# Designing a minibinder against an OmpH family protein

The target was a bacterial protein of the OmpH outer membrane protein family. Its binding site was mostly helical, with nonpolar side chains set among glutamines and charged residues.

Target sequence: MKPFVVGAWIATFTLLGAGAAAAQQGGGGKVAYVNTQAILKQTPGYAQAESTFTREVETYRVEVQKLQATLDSSASDFEQKSVMLSPTQRDAKRKELTGQQQKLEQRTQELQQKASTRERELLQPIQTKVNSVIEGVRAAGNYAVIFDVSAPNSGIVTADKSLDLTQRVIQQLKSGS

Starting binder, 64 residues long: MDAERMRRAAESGDFRLFFEFFREGFERLEREAEERGISPVEYFEDLEDFLEDFREFFREVLRS

Co-folded model of the target and the binder:
Amino acid sequence: MKPFVVGAWIATFTLLGAGAAAAQQGGGGKVAYVNTQAILKQTPGYAQAESTFTREVETYRVEVQKLQATLDSSASDFEQKSVMLSPTQRDAKRKELTGQQQKLEQRTQELQQKASTRERELLQPIQTKVNSVIEGVRAAGNYAVIFDVSAPNSGIVTADKSLDLTQRVIQQLKSGS
Amino acid sequence: MDAERMRRAAESGDFRLFFEFFREGFERLEREAEERGISPVEYFEDLEDFLEDFREFFREVLRS
Repeated sequence: MKPFVVGAWIATFTLLGAGAAAAQQGGGGKVAYVNTQAILKQTPGYAQAESTFTREVETYRVEVQKLQATLDSSASDFEQKSVMLSPTQRDAKRKELTGQQQKLEQRTQELQQKASTRERELLQPIQTKVNSVIEGVRAAGNYAVIFDVSAPNSGIVTADKSLDLTQRVIQQLKSGS
Repeated sequence: MDAERMRRAAESGDFRLFFEFFREGFERLEREAEERGISPVEYFEDLEDFLEDFREFFREVLRS
């Protein structure tokens, strides 16, 4: 499942047993949860980062489209003319088509890496701010752990909404921008 | 399934049909990226998988 870009920074700590020892101690070992994907999308600057990323990736898609069109055009030309070509000429054309296939695949791979790297670069400052605010909320509320429910396999089937700190984190992010 | 159509065309040696299915598969991925709003990273992952299938069958169709 790639990429978990919006969730990759997750500040979730697996309960390492620390909180479990405080049962019935009047709030020792409090837990809460957040939806980090919802927080990220409502963080100031996210819409601009998303717009920048989309615009830059559009240029990558155009490049891939041009390579595909070149291969498609060459394949059509070969299909129309192959019966008129000598064996040597057909072999040369087959090598040309193979080279175009290799270039398309290689360039697509390079652009995927470039897109992944660029997405992380654009989101990093936002994720850093979100993580800082979540830690501040954890400390101020004396929570031992804050879980991230946006992960696909969070394991949370149901939870008390009073433990959901998502909106509180969003409001702090918007007020401190 | 784009891969299955390309495979069958390649196995039958039908060069024109093979590239027709390749073009259709590529165009479908482009439409999905534009219409469903899949993330650009997800788009490139899907495209890499599609091109891997294309490479595998492309060698077969060129042998004919």

All structures and binding changes here were computed, and none was confirmed by measurement. Each variant was made from the best design so far, called the baseline, and compared with it. Edits always refer to the binder.

## F19D and R23Y

Binder Phe19 rested on the target's Leu71 and Ala75, while Arg23 formed a salt bridge with target Asp72. With F19D and R23Y, the binder was predicted to bind far less tightly. No reliable bound structure emerged. Putting a carboxylate on a nonpolar patch and removing a charge pair could each have been costly.

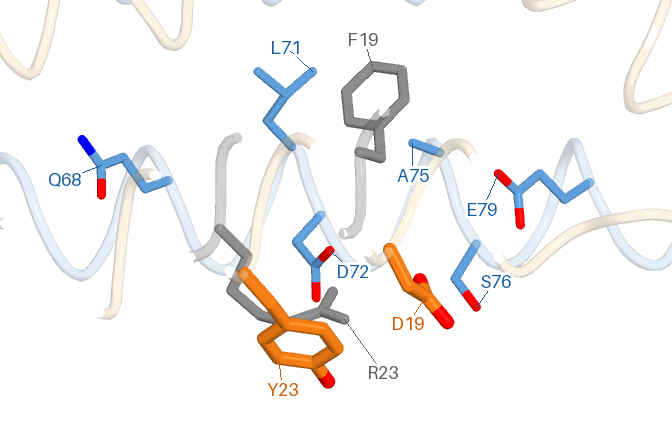
F19D and R23Y near target Leu71, Asp72 and Ala75, with old side chains gray, new ones orange and target residues blue. Dashes in these pictures mark polar contacts in a single prediction; the text counts only contacts that most of the models share.

## R23Q and F58W

These edits replaced Arg23, the partner of target Asp72, and Phe58, which lay against target Leu97, Thr98 and Gln101. By the model's reckoning, this variant was a much weaker binder than the baseline. Gln23 hydrogen-bonded to Asp72, Trp58 met Leu71 and Gln101, and binder Phe22 lost its contacts. The missing charge or the bulkier ring may have been responsible.

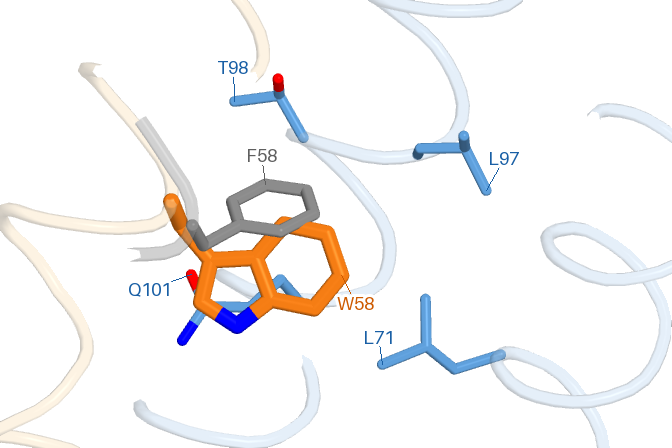
F58W with target Leu71, Leu97, Thr98 and Gln101.

## L62Q

Binder Leu62 made a backbone hydrogen bond with target Arg94. Carrying L62Q, the binder was expected to attach much less firmly. Gln62 hydrogen-bonded to Thr98 and the backbone of Arg94, so the contacts did not explain the loss. Leucine's nonpolar character may have mattered beside target Leu97 or within the binder.

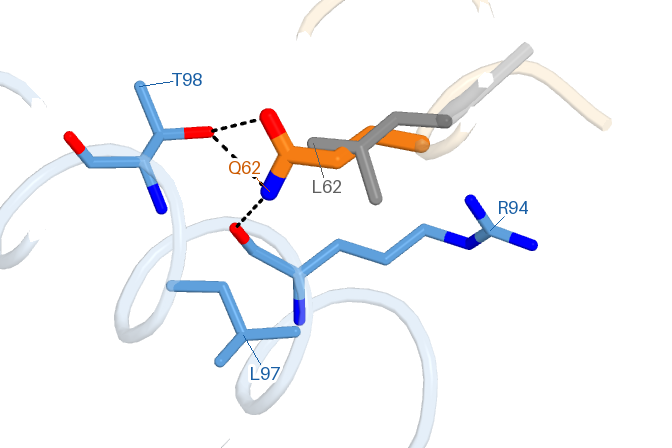
L62Q with target Arg94, Leu97 and Thr98.

## L62E

L62E placed an acid at the same position beside target Arg94. The computed change was a large decrease in binding. The complex could not be modelled with confidence, despite the chance of a charge pair. Together with L62Q, this suggested a need for a nonpolar side chain.

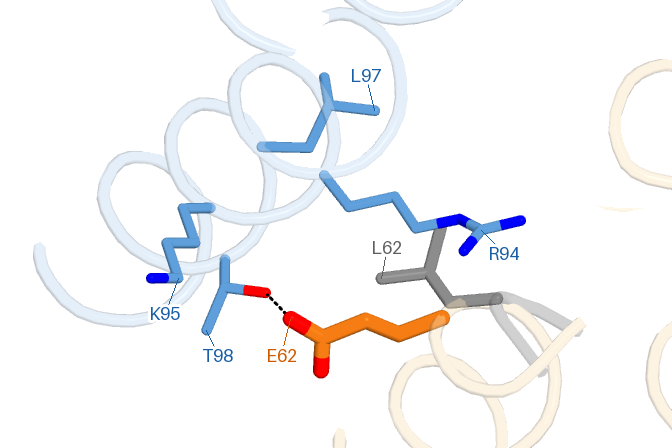
L62E with target Arg94, Lys95, Leu97 and Thr98.

## Y43L and E48D

Binder Tyr43 lay against target Arg61, and Glu48 against Gln109 and Gln112. Predicted engagement after Y43L and E48D was greatly reduced. No dependable pose was found. Both side chains became shorter and may have fallen out of reach of their partners, but their effects could not be separated.

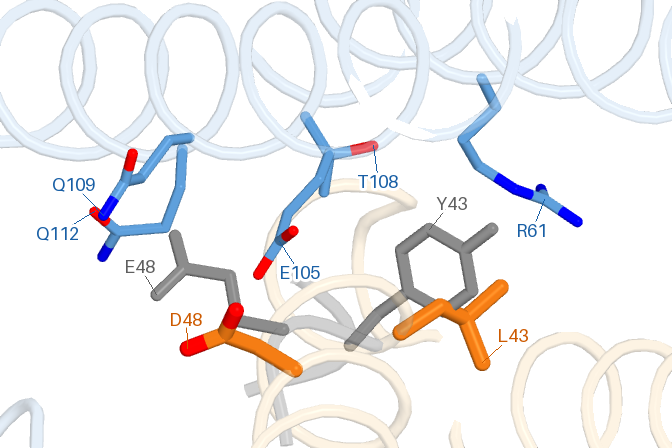
Y43L and E48D, overlaid on the earlier design's pose, with target Arg61, Gln109 and Gln112.

## F44T

Binder Phe44 nestled among target Tyr60, Arg61, Val64, Thr108, Leu111 and Gln112. When F44T was introduced, predicted affinity fell sharply. The variant had no convincing placement on the target. A small, polar threonine probably could not fill the space the ring had occupied, and this single edit marked Phe44 as a likely anchor.

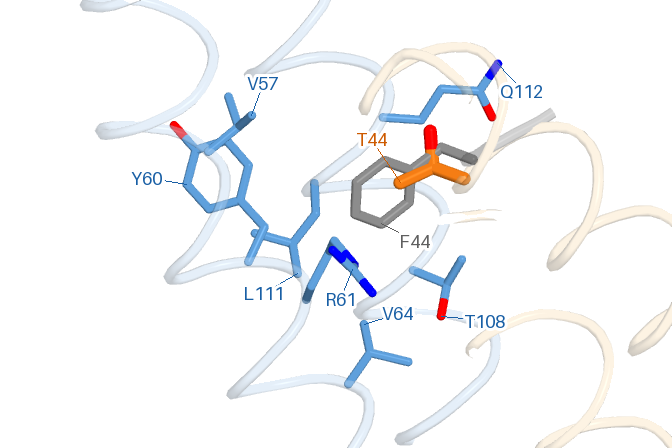
F44T with target Tyr60, Arg61, Val64, Thr108, Leu111 and Gln112.

## E42D

Binder Glu42 had no steady contact with the target. With E42D, the binder was predicted to bind about as tightly. Asp42 also stayed clear, so shortening the side chain while keeping its charge presumably disturbed little. The edit was not retained.

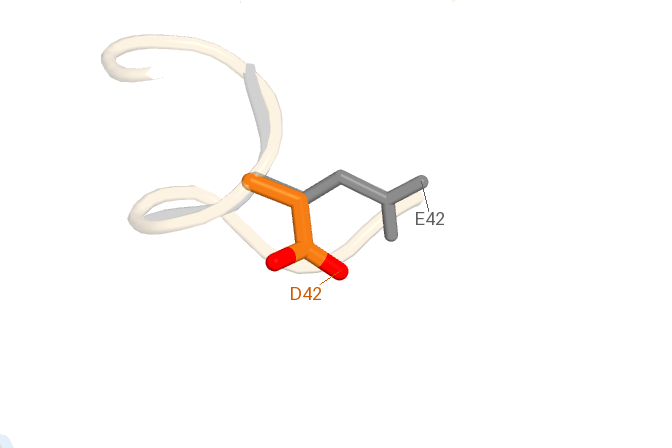
E42D, with no target residue close enough to draw.

## E42R and F44H

E42R reversed a charge outside the interface, and F44H replaced the ring lodged between target Tyr60 and Leu111. The model judged this variant a far weaker binder. Its position on the target was uncertain. Histidine is aromatic but smaller and more polar than phenylalanine, a plausible cause, although Arg42 could have contributed.

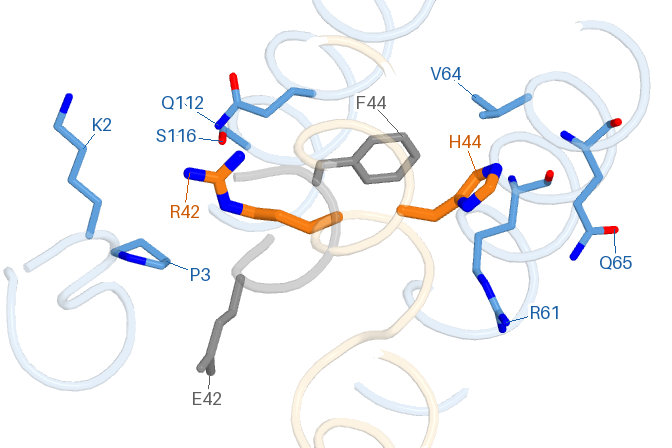
E42R and F44H, overlaid on the earlier design's pose, with target residues including Arg61, Val64 and Gln112.

## R55T

Binder Arg55 ran alongside target Gln101 and Glu105, forming a salt bridge with the latter. Carrying R55T, the binder was expected to hold on much less firmly. Thr55 hydrogen-bonded to both residues and still touched Gln101. Neutral hydrogen bonds apparently could not replace a long, positive side chain facing an acid.

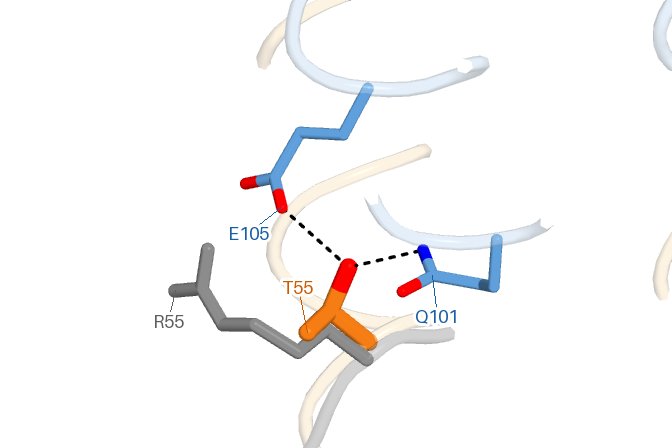
R55T with target Gln101 and Glu105.

## F26H

Binder Phe26 covered target Val64, Gln65 and Gln68. For F26H, the calculation gave a decrease in binding. His26 kept only Gln68, adding a hydrogen bond there, and binder Glu30 lost its salt bridge to target Arg61. A polar ring may have suited the neighborhood of Val64 poorly.

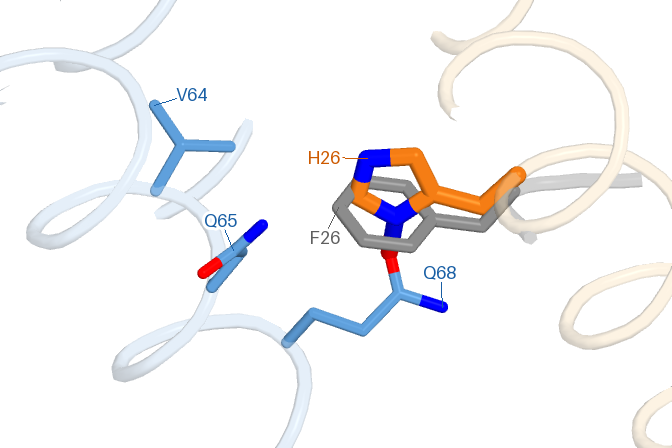
F26H with target Val64, Gln65 and Gln68.

## F44Q and E52K

Binder Phe44 sat in its pocket by target Tyr60 and Leu111, whereas Glu52 only grazed Glu105. With F44Q and E52K, modelled engagement was greatly reduced. No trustworthy complex resulted. Lysine might have complemented Glu105, but any benefit was probably overwhelmed by another polar replacement for Phe44.

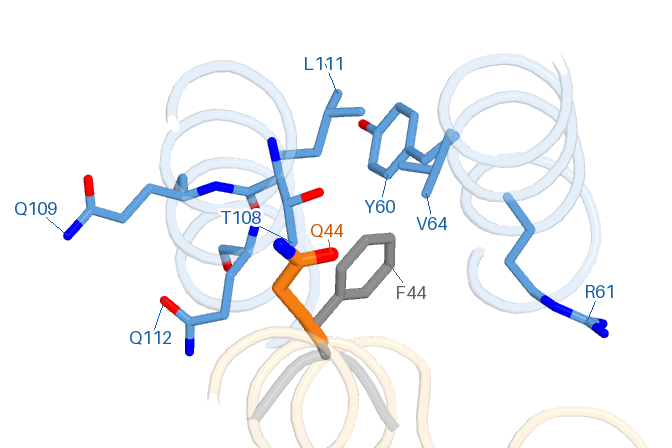
F44Q, overlaid on the earlier design's pose, with target residues including Tyr60, Val64 and Leu111.

## P40M and E45D

Binder Pro40 rested on target Phe53 and Val57, and Glu45 brushed Gln112. After P40M and E45D, predicted affinity fell. Met40 touched Val57 and Arg61 but left Phe53, while Asp45 hydrogen-bonded to Gln112. Losing proline's compact fit, or its rigidity near the start of the helix, may have outweighed the new bond.

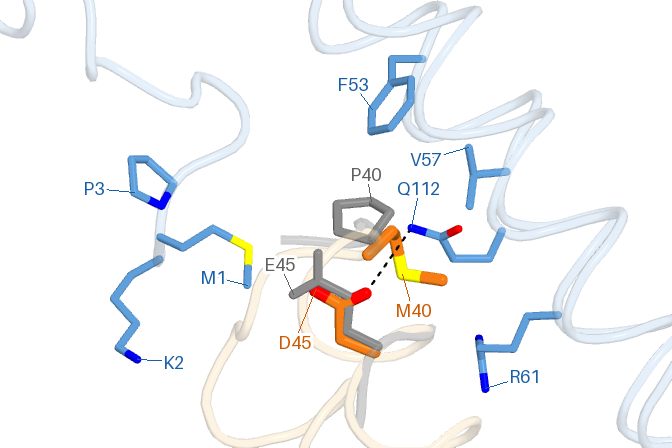
P40M and E45D with target residues including Phe53, Val57, Arg61 and Gln112.

## A33G and L47K

Binder Ala33 lightly touched target Arg61, and Leu47 lay against Thr108. With A33G and L47K, the binder was predicted to bind far less tightly. Gly33 made no steady contact, Lys47 only skimmed Thr108, and binder Phe44 lost Thr108. Glycine may have loosened its helix, or lysine may have brought charge into a sheltered spot.

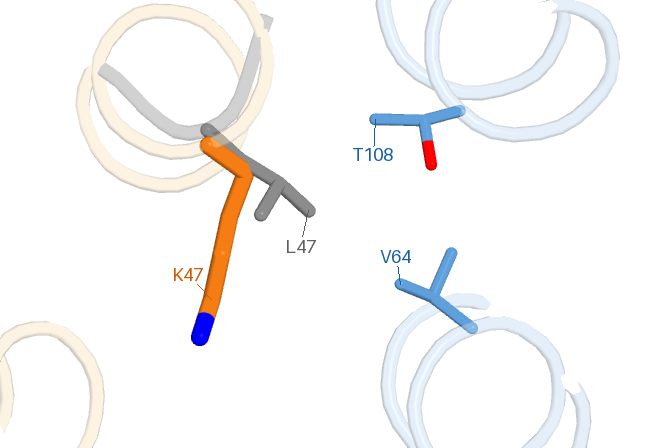
L47K with target Val64 and Thr108.

## P40V and F58A

These edits changed both ends of one binder helix: Pro40 on target Phe53 and Val57, and Phe58 on Leu97, Thr98 and Gln101. By the model's reckoning, the variant was a much weaker binder. No clear binding mode remained. Alanine probably left a gap where the ring had been, though the loss of proline could also have mattered.

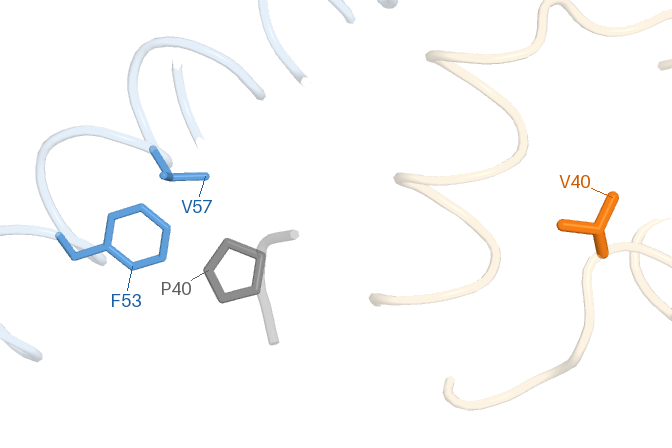
P40V, overlaid on the earlier design's pose, with target Phe53 and Val57.

## F15W and F22Y

Binder Phe15 contacted target Ala75, Phe78, Glu79 and Leu97, while Phe22 contacted Gln68 and Leu71. Carrying F15W and F22Y, the binder was expected to attach less firmly. Trp15 kept only Phe78 and Leu97, Tyr22 kept only Gln68, and binder Phe19 lost Leu71. The larger, more polar rings may have fitted this surface less closely.

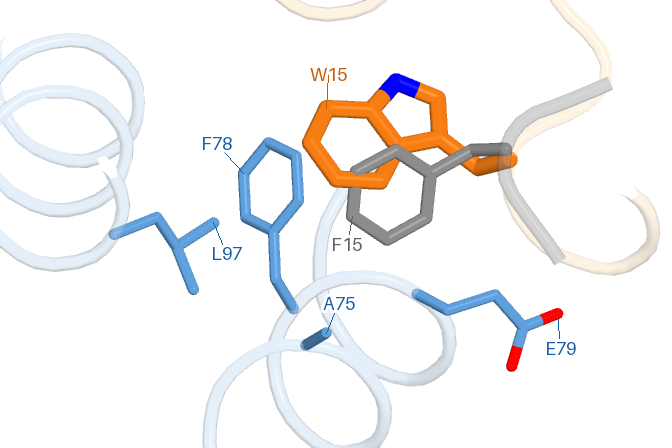
F15W with target Ala75, Phe78, Glu79 and Leu97.

## E48R

Binder Glu48 lay against target Gln109 and Gln112. The computed effect of E48R was an increase in binding, and this variant became the baseline. Arg48 only grazed Thr108, Gln109 and Gln112, and binder Glu52 now sat close to the like-charged target Glu105, so the contacts offered no clear explanation. Swapping an acid for a base may have eased repulsion around Glu105.

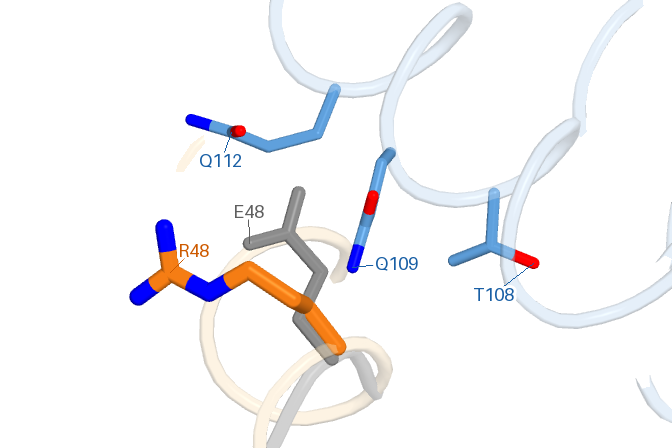
E48R with target Thr108, Gln109 and Gln112.

## F26V

In the baseline carrying E48R, binder Phe26 still covered target Val64, Gln65 and Gln68. With F26V, predicted engagement was comparable, and the edit was not kept. Val26 made only a glancing contact with Gln68. The ring thus seemed dispensable, and histidine's earlier cost may have come from polarity, although the two edits had different baselines.

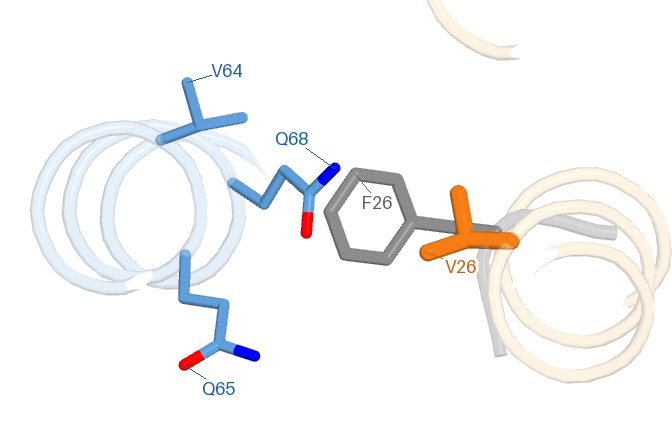
F26V with target Val64, Gln65 and Gln68.

## F19M and E30Y

Binder Phe19 rested on target Leu71 and Ala75, and Glu30 lay against Gln65 and hydrogen-bonded to it. With F19M and E30Y, predicted affinity rose, and both edits were carried forward. Met19 kept only Ala75, while Tyr30 settled against target Met1 and Arg61. Methionine preserved nonpolar character, and tyrosine may have offered a broad face to those long side chains. Neither edit was tested alone.

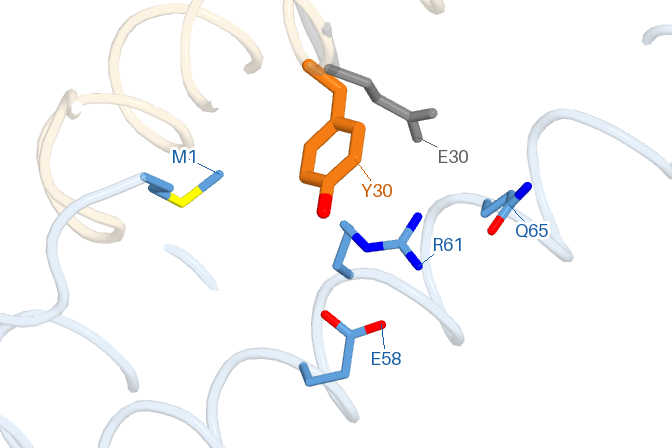
E30Y with target Met1, Glu58, Arg61 and Gln65.

## The resulting design

The best design combined F19M, E30Y and E48R. It was predicted to bind far better than the starting binder, with a confidently modelled interface.

Final sequence: MDAERMRRAAESGDFRLFMEFFREGFERLYREAEERGISPVEYFEDLRDFLEDFREFFREVLRS

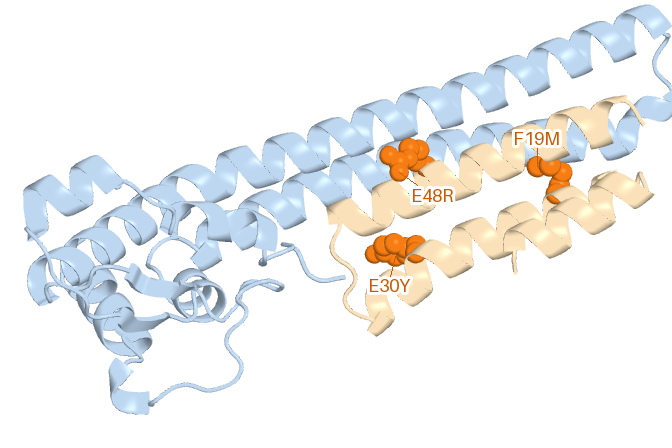
The final complex, with the target pale blue, the binder pale orange and the changed side chains as orange spheres.

## What this target wants from a binder

The predictions favored a largely nonpolar face spread over two binder helices. Single edits supported a large hydrophobic ring at binder position 44, by target Tyr60 and Arg61; leucine at 62, by Arg94 and Leu97; and a long cation at 55, facing Glu105. They also favored arginine over glutamate at 48. Position 26 accepted phenylalanine or valine.

Evidence from paired edits was less certain. It favored keeping binder Phe15, Phe22, Pro40, Tyr43, Leu47 and Phe58, along with Arg23 opposite target Asp72, and adopting Met19 together with Tyr30. Tyr30 and several nearby binder residues met the target's N-terminus, a contact to treat cautiously because chain ends are often mobile. Binder Leu51 and Phe54, against target Leu104 and Leu71 respectively, went untested.

The predictions argued against polar side chains at binder positions 44 and 62, histidine at 26 and, more tentatively, enlarging the rings at 15, 22 and 58. Variants that traded nonpolar packing or a salt bridge for neutral hydrogen bonds were repeatedly predicted to bind more weakly.